Nanobody variants against a Hyphomicrobiales prophage regulatory protein

A tryptophan, set in a helix among acidic residues and beside a glycine-containing loop, marked the binding site on the target, a prophage regulatory protein from Hyphomicrobiales. All structures and outcomes described here were computed, and none was measured.

Target sequence: MTQRCTSEDSVILIAAKEVSRLTSLSRTQIDRYRMDGRFPVPVVLGGKRMAFVKAEVIAWIEDRIANHRKKT

Starting nanobody: QVQLVETGGGLVQPGGSLRLSCTASGFTNKYFRMNWVRQAPGKGLEWLSLISPDGNEISYADSVKGRFTISRDNAKNTLYLQMNSLQPDDTAVYFCARSWGGGIRDRLRGLAHWGQGTQVTVSS

A model of the two together, with the target as the first chain:
């Protein structure tokens, strides 16, 4: 009975530089949005290092597309 | 189309209980913190409670701690507020609202989409 269950979920973390690239927001804008509760909460990786869950950032982008288009 | 609809309000006597529901549509609920907020007649907005996307992080305002219980069922895209030991001061319109985060400086600042509200009246 040696069946090993590999049950690790794949979670992709991305640094602030990649978040900035994906969203077209500056680091300052990302920080402002975070402080206001308008952006996904980052994960603390140890010490002062933080990363964002890629799936959450993508969901945030999709929400902007669906609900925050400029009116014509 | 993002839509939040509150139900379950009504008239209740002091000491009574009500359970509010908030049904979400037009977005994937599991990525958002969900919040309850109320507005008493002639008063400003009062943040009451939040619950994290996975349900494991819950906060309450001191004014309702111990009497109100927030919960969510992500499979049904539904948020709940169980309100016990209601008093006349709890009379208000109750709103649900979504946010990405909990608001470090102000709990209300991050609330972007709101329901229409449900009236709760506590009177003998």
């Amino acid at each position: 009975m040696t069946q090993r269950c590999t049950s690790e979920d794949s979670v992709i973390l991305i640094a602030a530089k990649e978040v900035s690239r994906l969203t077209s927001l500056s680091r300052t804008q990302i920080d402002r949005y975070r402080m206001d509760g308008r952006f996904p909460v980052p994960v603390v990786l140890g010490g002062k290092r933080m990363a964002f869950v890629k799936a959450e950032v993508i969901a945030w982008i999709e929400d902007r597309i669906a609900n925050h288009r400029k009116k014509t | 189309q993002v839509q939040l609809v509150e139900t379950g309000g009504g008239l209740v006597q002091p000491g009574g209980s009500l359970r509010l529901s908030c049904t979400a549509s037009g977005f994937t609920n599991k990525y958002f913190r969900m919040n309850w907020v109320r507005q008493a007649p002639g008063k400003g907005l009062e943040w009451l409670s939040l619950i994290s996307p996975d349900g494991n992080e819950i906060s309450y305002a001191d004014s309702v701690k111990g009497r109100f219980t927030i919960s969510r069922d992500n499979a049904k895209n539904t948020l709940y507020l169980q309100m016990n030991s209601l008093q006349p001061d709890d009379t208000a319109v109750y709103f649900c609202a979504r946010s990405w985060g909990g608001g470090i400086r102000d709990r209300l600042r991050g609330l972007a989409h709101w329901g229409q509200g449900t009236q709760v009246t506590v009177s003998s």

Residues were numbered sequentially along each chain, not by an antibody scheme. In the starting model, the binder's third complementarity-determining region (CDR3) lay along the target loop from M35 to P40 and reached the helix bearing W60, which CDR1 also touched. Each design was made from the best design so far and compared with it, and all substitutions were in the binder.

The first design carried R33Y in CDR1, where arginine had only grazed target V41. In the model, R33Y rendered the binder much stickier toward the target, and it was carried forward. The tyrosine rested against V41, suggesting that an aromatic ring covered this hydrophobic side chain better than a flexible, charged arginine.

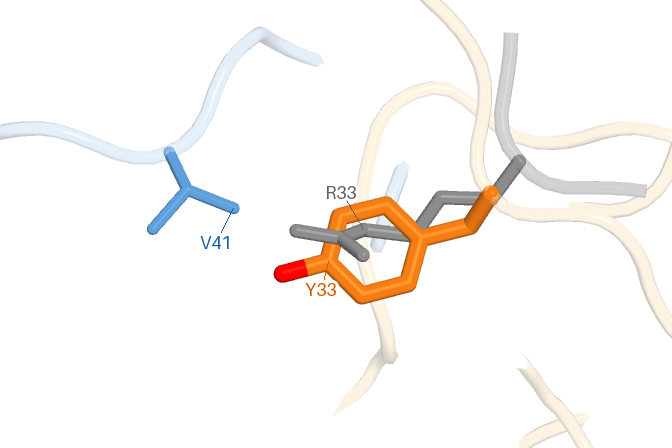
R33Y beside target V41, with the old side chain in gray, the new one in orange and target residues in blue. Throughout, dashed lines are the polar contacts of just the one model drawn; the text goes by what most predictions agree on, which may be fewer bonds.

G102P replaced a CDR3 glycine that had brushed target G37. As a result, predicted affinity increased, and G102P was kept alongside R33Y. The proline made only glancing contact with target G37 and V41, but binder R105 gained packing and a backbone hydrogen bond with target M35. Because proline restricts the backbone, it may have steadied a favorable loop shape.

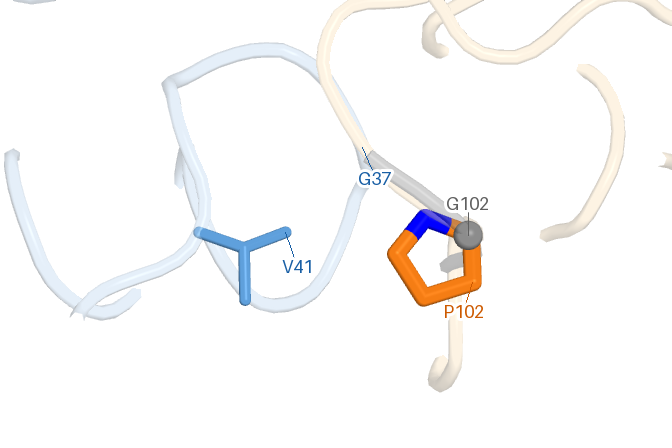
G102P with target G37 and V41.

Y33W enlarged the ring lying against target V41. For this variant, binding was expected to be on par with that of the best design so far, and tyrosine stayed. Tryptophan made the same contact, so its extra ring apparently added little.

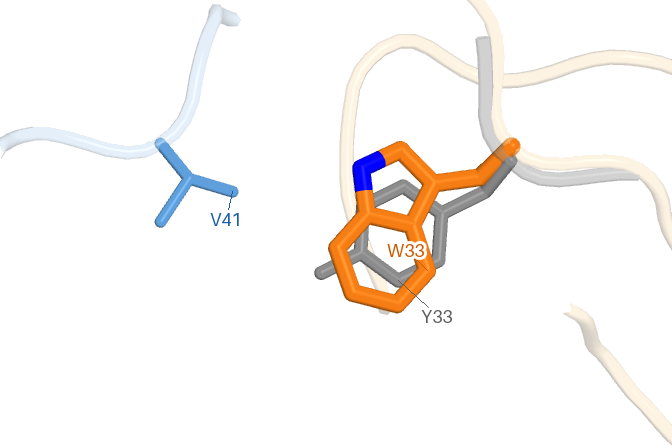
Y33W with target V41.

W100T replaced a CDR3 tryptophan that nestled among target R38, F39, P40, A59, W60 and D63 and shared a backbone hydrogen bond with G37. The variant's predicted affinity decreased sharply. No reliable bound arrangement emerged, probably because small, polar threonine could not fill the space between the target's loop and helix.

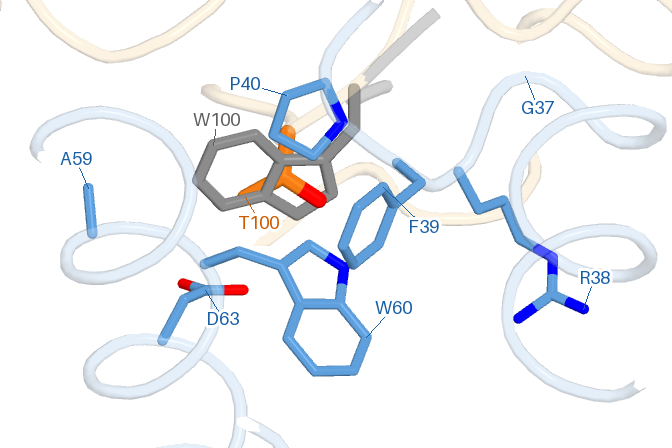
W100T with target G37 to P40, A59, W60 and D63.

W100L put leucine in place of the same tryptophan between loop and helix. In the prediction, this rendered the binder far less sticky, and its placement was uncertain. Hydrophobicity alone seemed unable to replace the broad, flat indole ring.

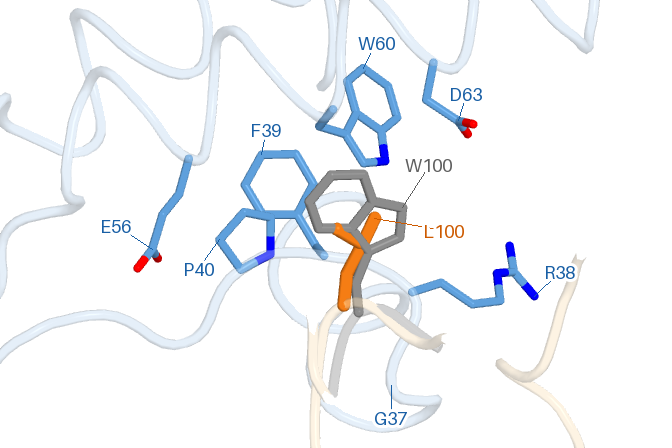
W100L with target G37 to P40, E56, W60 and D63.

S99D and G101R were made together in CDR3, where S99 had skimmed target G37 and G101 had hydrogen-bonded to it, backbone to backbone. As a result of the pair, predicted affinity fell steeply. The complex could not be modelled with confidence. Either new charged side chain might have disturbed the close approach to G37, and their effects were not separated.

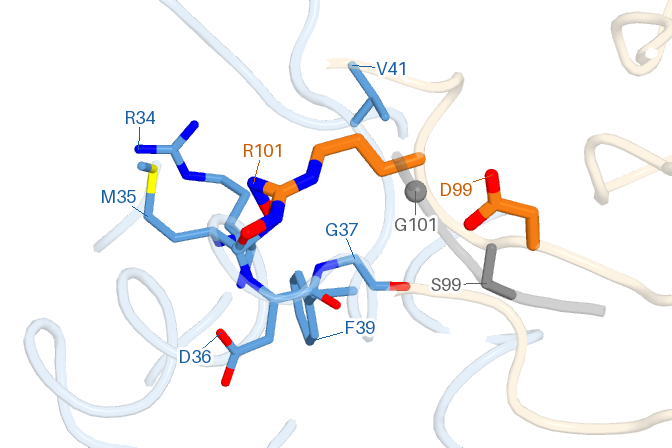
G101R and S99D with target R34 to G37, F39 and V41.

G110D altered a CDR3 glycine whose backbone was hydrogen-bonded to that of target D36. Binding was expected to be much weaker than for the best design so far. The aspartate made no lasting contact, and binder I104 and R105 lost their hold on target M35, although binder R107 gained packing and a salt bridge with D36. Added bulk, or repulsion from D36, may have rearranged the loop.

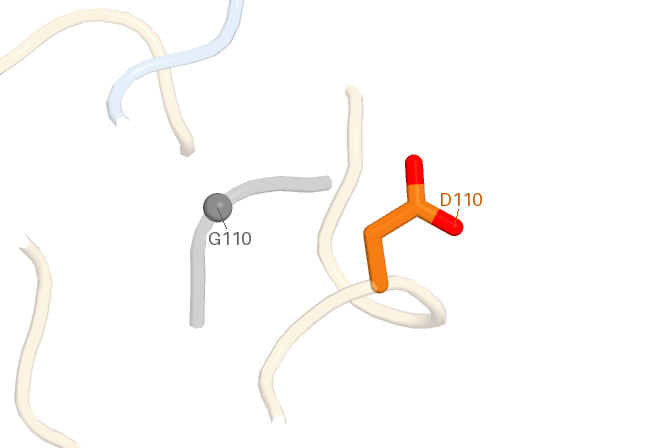
G110D, with the old binder laid onto the new pose and no target residue near enough to be drawn.

Y33F removed the hydroxyl from the ring contacting target V41. The variant's predicted affinity was maintained, and tyrosine was retained. Phenylalanine still lay against V41, while binder R105 lost its packing with target M35. The ring, rather than the hydroxyl, appeared to be what counted.

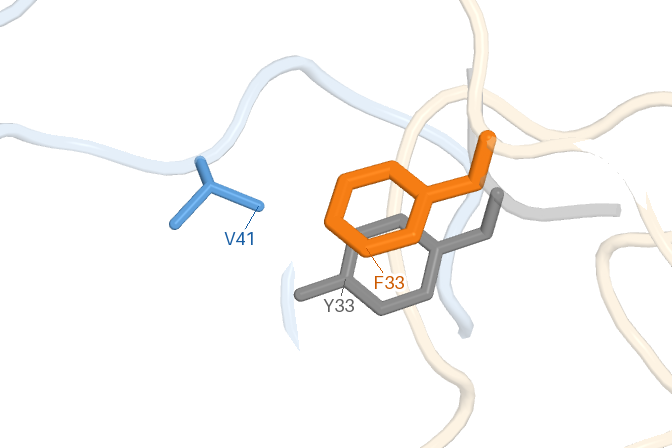
Y33F with target V41.

G101H added a side chain to the glycine bonded to the backbone of target G37. In the model, it rendered the binder much less sticky. No dependable pose was found, suggesting that this close backbone pairing needed the small size or conformational freedom of glycine.

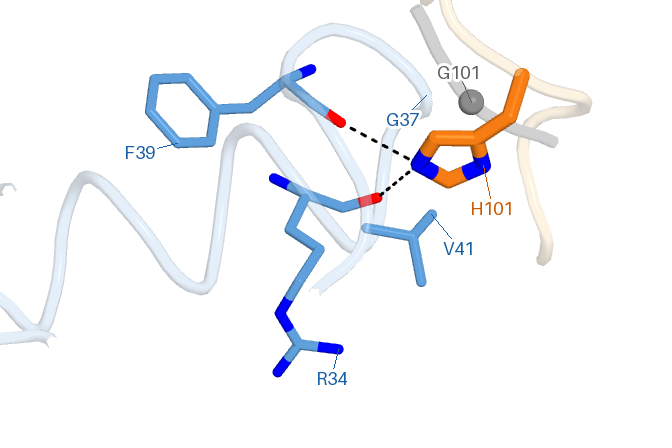
G101H with target R34, G37, F39 and V41.

Y33E and G101D placed acids at the binder positions touching target V41 and G37, respectively. As a result, computed affinity decreased greatly, and the binding mode was left unresolved. Loss of the ring and loss of the glycine were both plausible causes, given the earlier single substitutions.

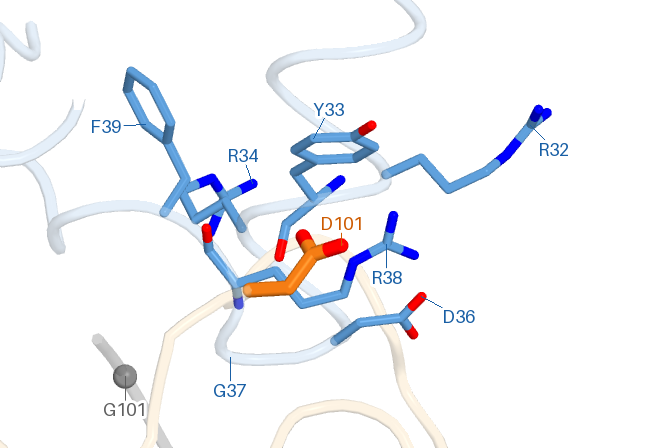
G101D, with the variant laid onto the earlier design's pose, near target R32 to R34 and D36 to F39.

R98V removed a CDR3 arginine that formed a salt bridge with target D63. Binding was expected to be about equal to that of the best design so far, which kept arginine. Valine had no persistent contact, but binder H113 formed a hydrogen bond to D63, perhaps compensating. Binder R105 no longer packed against target M35.

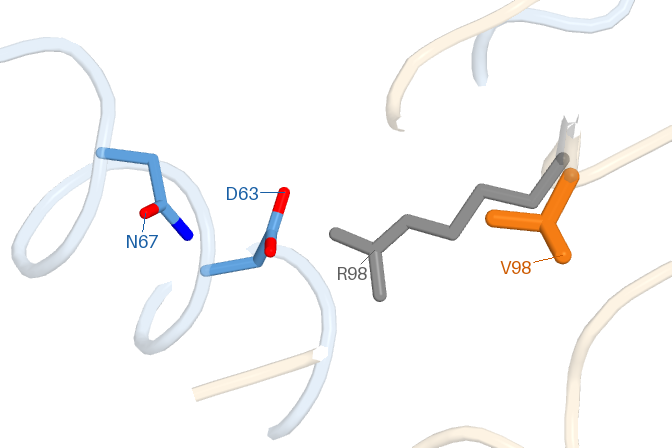
R98V with target D63 and N67.

D106Y and R109K were combined in CDR3. D106 had lightly touched target M35 and D36, while R109 had lain against D36 and R38 and formed a salt bridge with D36. Predicted affinity was maintained, and the pair was not adopted. Neither new residue held a steady contact, but binder R107 took over the packing and salt bridge at D36. Binder I104 moved its backbone bond from target M35 to D36, and binder R105 let go of M35. The loop seemed to have found a comparable alternative fit.

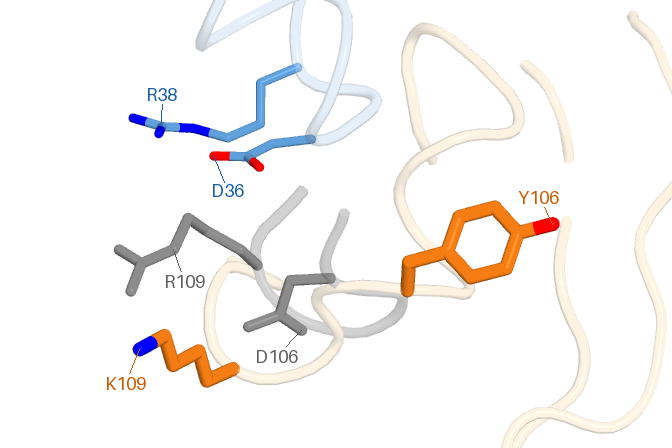
R109K and D106Y with target D36 and R38.

G110I introduced a branched, hydrophobic residue at the glycine paired with the backbone of target D36. This rendered the modelled binder far less sticky, with no trustworthy pose. Since acidic and uncharged replacements both fared badly, the likelier problem was bulk or backbone geometry rather than charge alone.

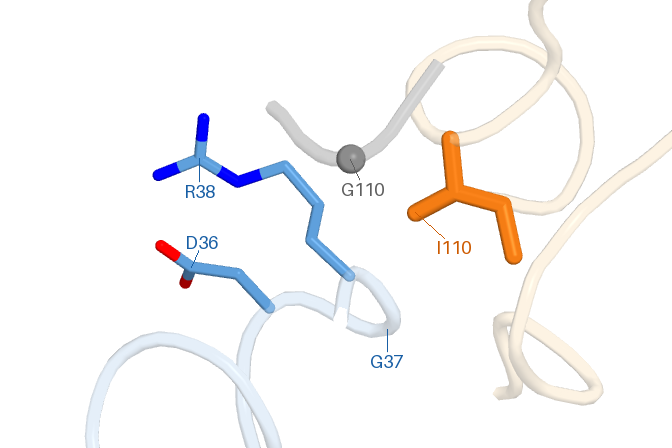
G110I with target D36, G37 and R38.

W100I exchanged the tryptophan lodged among target F39, P40, W60 and their neighbors for isoleucine. As a result, predicted affinity dropped sharply. The binder again lacked a well-defined position, consistent with a site too broad for smaller, nonaromatic side chains.

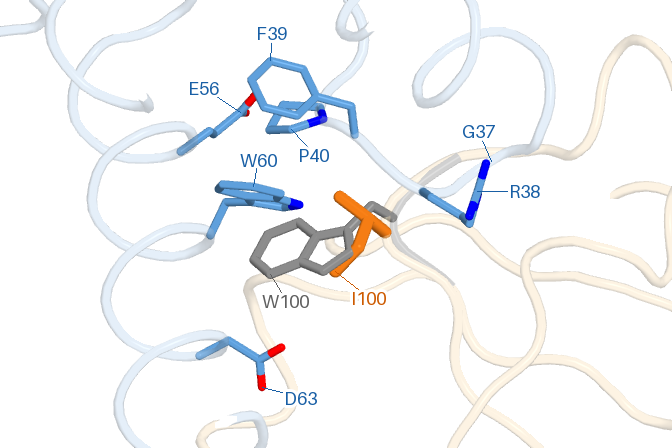
W100I with target G37 to P40, E56, W60 and D63.

I104V and A112D were introduced together in CDR3. I104 had shared a backbone hydrogen bond with target M35, whereas A112 had no regular partner. Binding was expected to be stronger than for the best design so far, and both substitutions were carried forward. V104 kept the bond and also packed against M35, a suitable neighbor for a hydrophobic side chain. However, D112 sat near the like charge of target D63, and binder R105 and H113 lost contact with target M35 and N67, respectively. The contacts did not clearly explain the gain, and neither substitution could be credited alone.

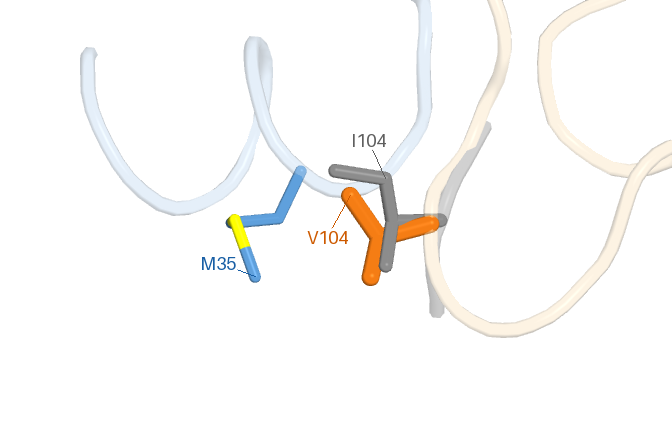
I104V with target M35.

Y31W enlarged a CDR1 ring that rested on target E56 and A59. The variant's computed affinity was maintained, and tyrosine stayed. Tryptophan kept both contacts and reached target A55, but covering more of this helix apparently brought little benefit.

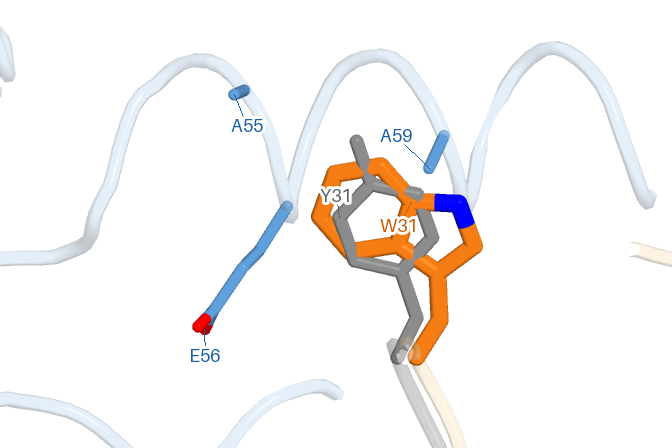
Y31W with target A55, E56 and A59.

Y31F and R109K changed the ring on target E56 and A59 and the arginine salt-bridged to target D36. In the model, they rendered the binder no more or less sticky, and neither was kept. Phenylalanine preserved the helix contacts, and lysine both the packing and the salt bridge, as might be expected of conservative substitutions.

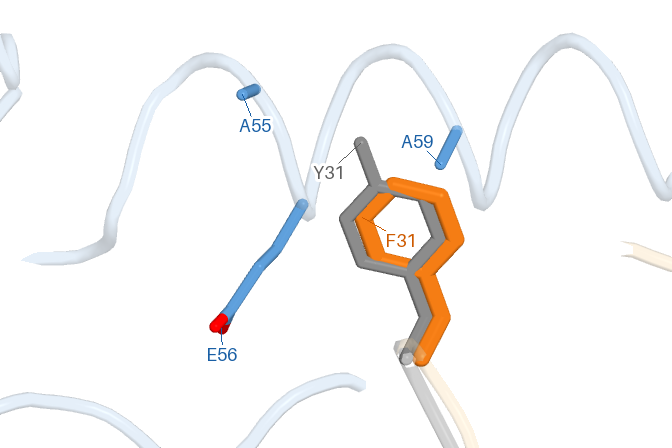
Y31F with target A55, E56 and A59.

V104Y and R109H replaced the valine against target M35 and the arginine paired with target D36. With these substitutions, predicted affinity held, and the best design so far was unchanged. Tyrosine retained the packing and backbone bond with M35, while histidine lay against D36 with a hydrogen bond in place of the salt bridge. Both positions seemed to accept varied side chains.

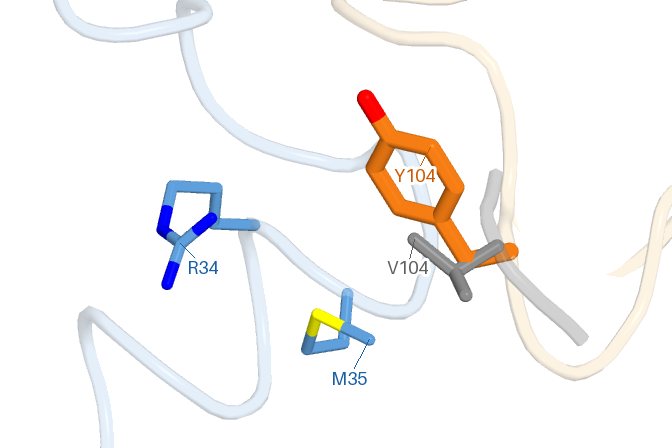
V104Y with target R34 and M35.

The best design overall carried R33Y, G102P, I104V and A112D, and was predicted to bind far better than the starting nanobody.

Final sequence: QVQLVETGGGLVQPGGSLRLSCTASGFTNKYFYMNWVRQAPGKGLEWLSLISPDGNEISYADSVKGRFTISRDNAKNTLYLQMNSLQPDDTAVYFCARSWGPGVRDRLRGLDHWGQGTQVTVSS

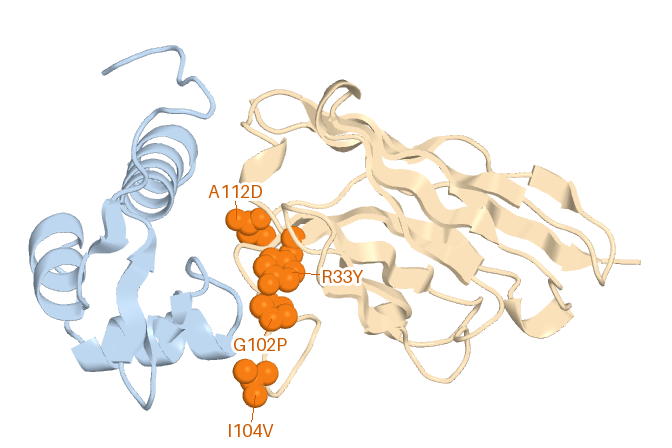
The whole final complex, with the target in pale blue, the binder in pale orange and side chains that differ from the start as orange spheres.

The predictions favored a binder with tryptophan at position 100, between the target's loop and helix, and glycines at 101 and 110, pairing with the backbones of target G37 and D36. They also favored an aromatic ring at binder position 33 over target V41, and proline at 102. Binder V104 and D112 were supported only as a pair.

Other binder positions were more permissive. Each aromatic residue tried at 31 served, and the salt bridges from 98 and 109 were dispensable in models where other polar contacts reached target D63 and D36. The predictions argued most strongly against smaller, nonaromatic residues at 100 and against adding side chains at 101 or 110, and they gave no support to a charged residue at 33.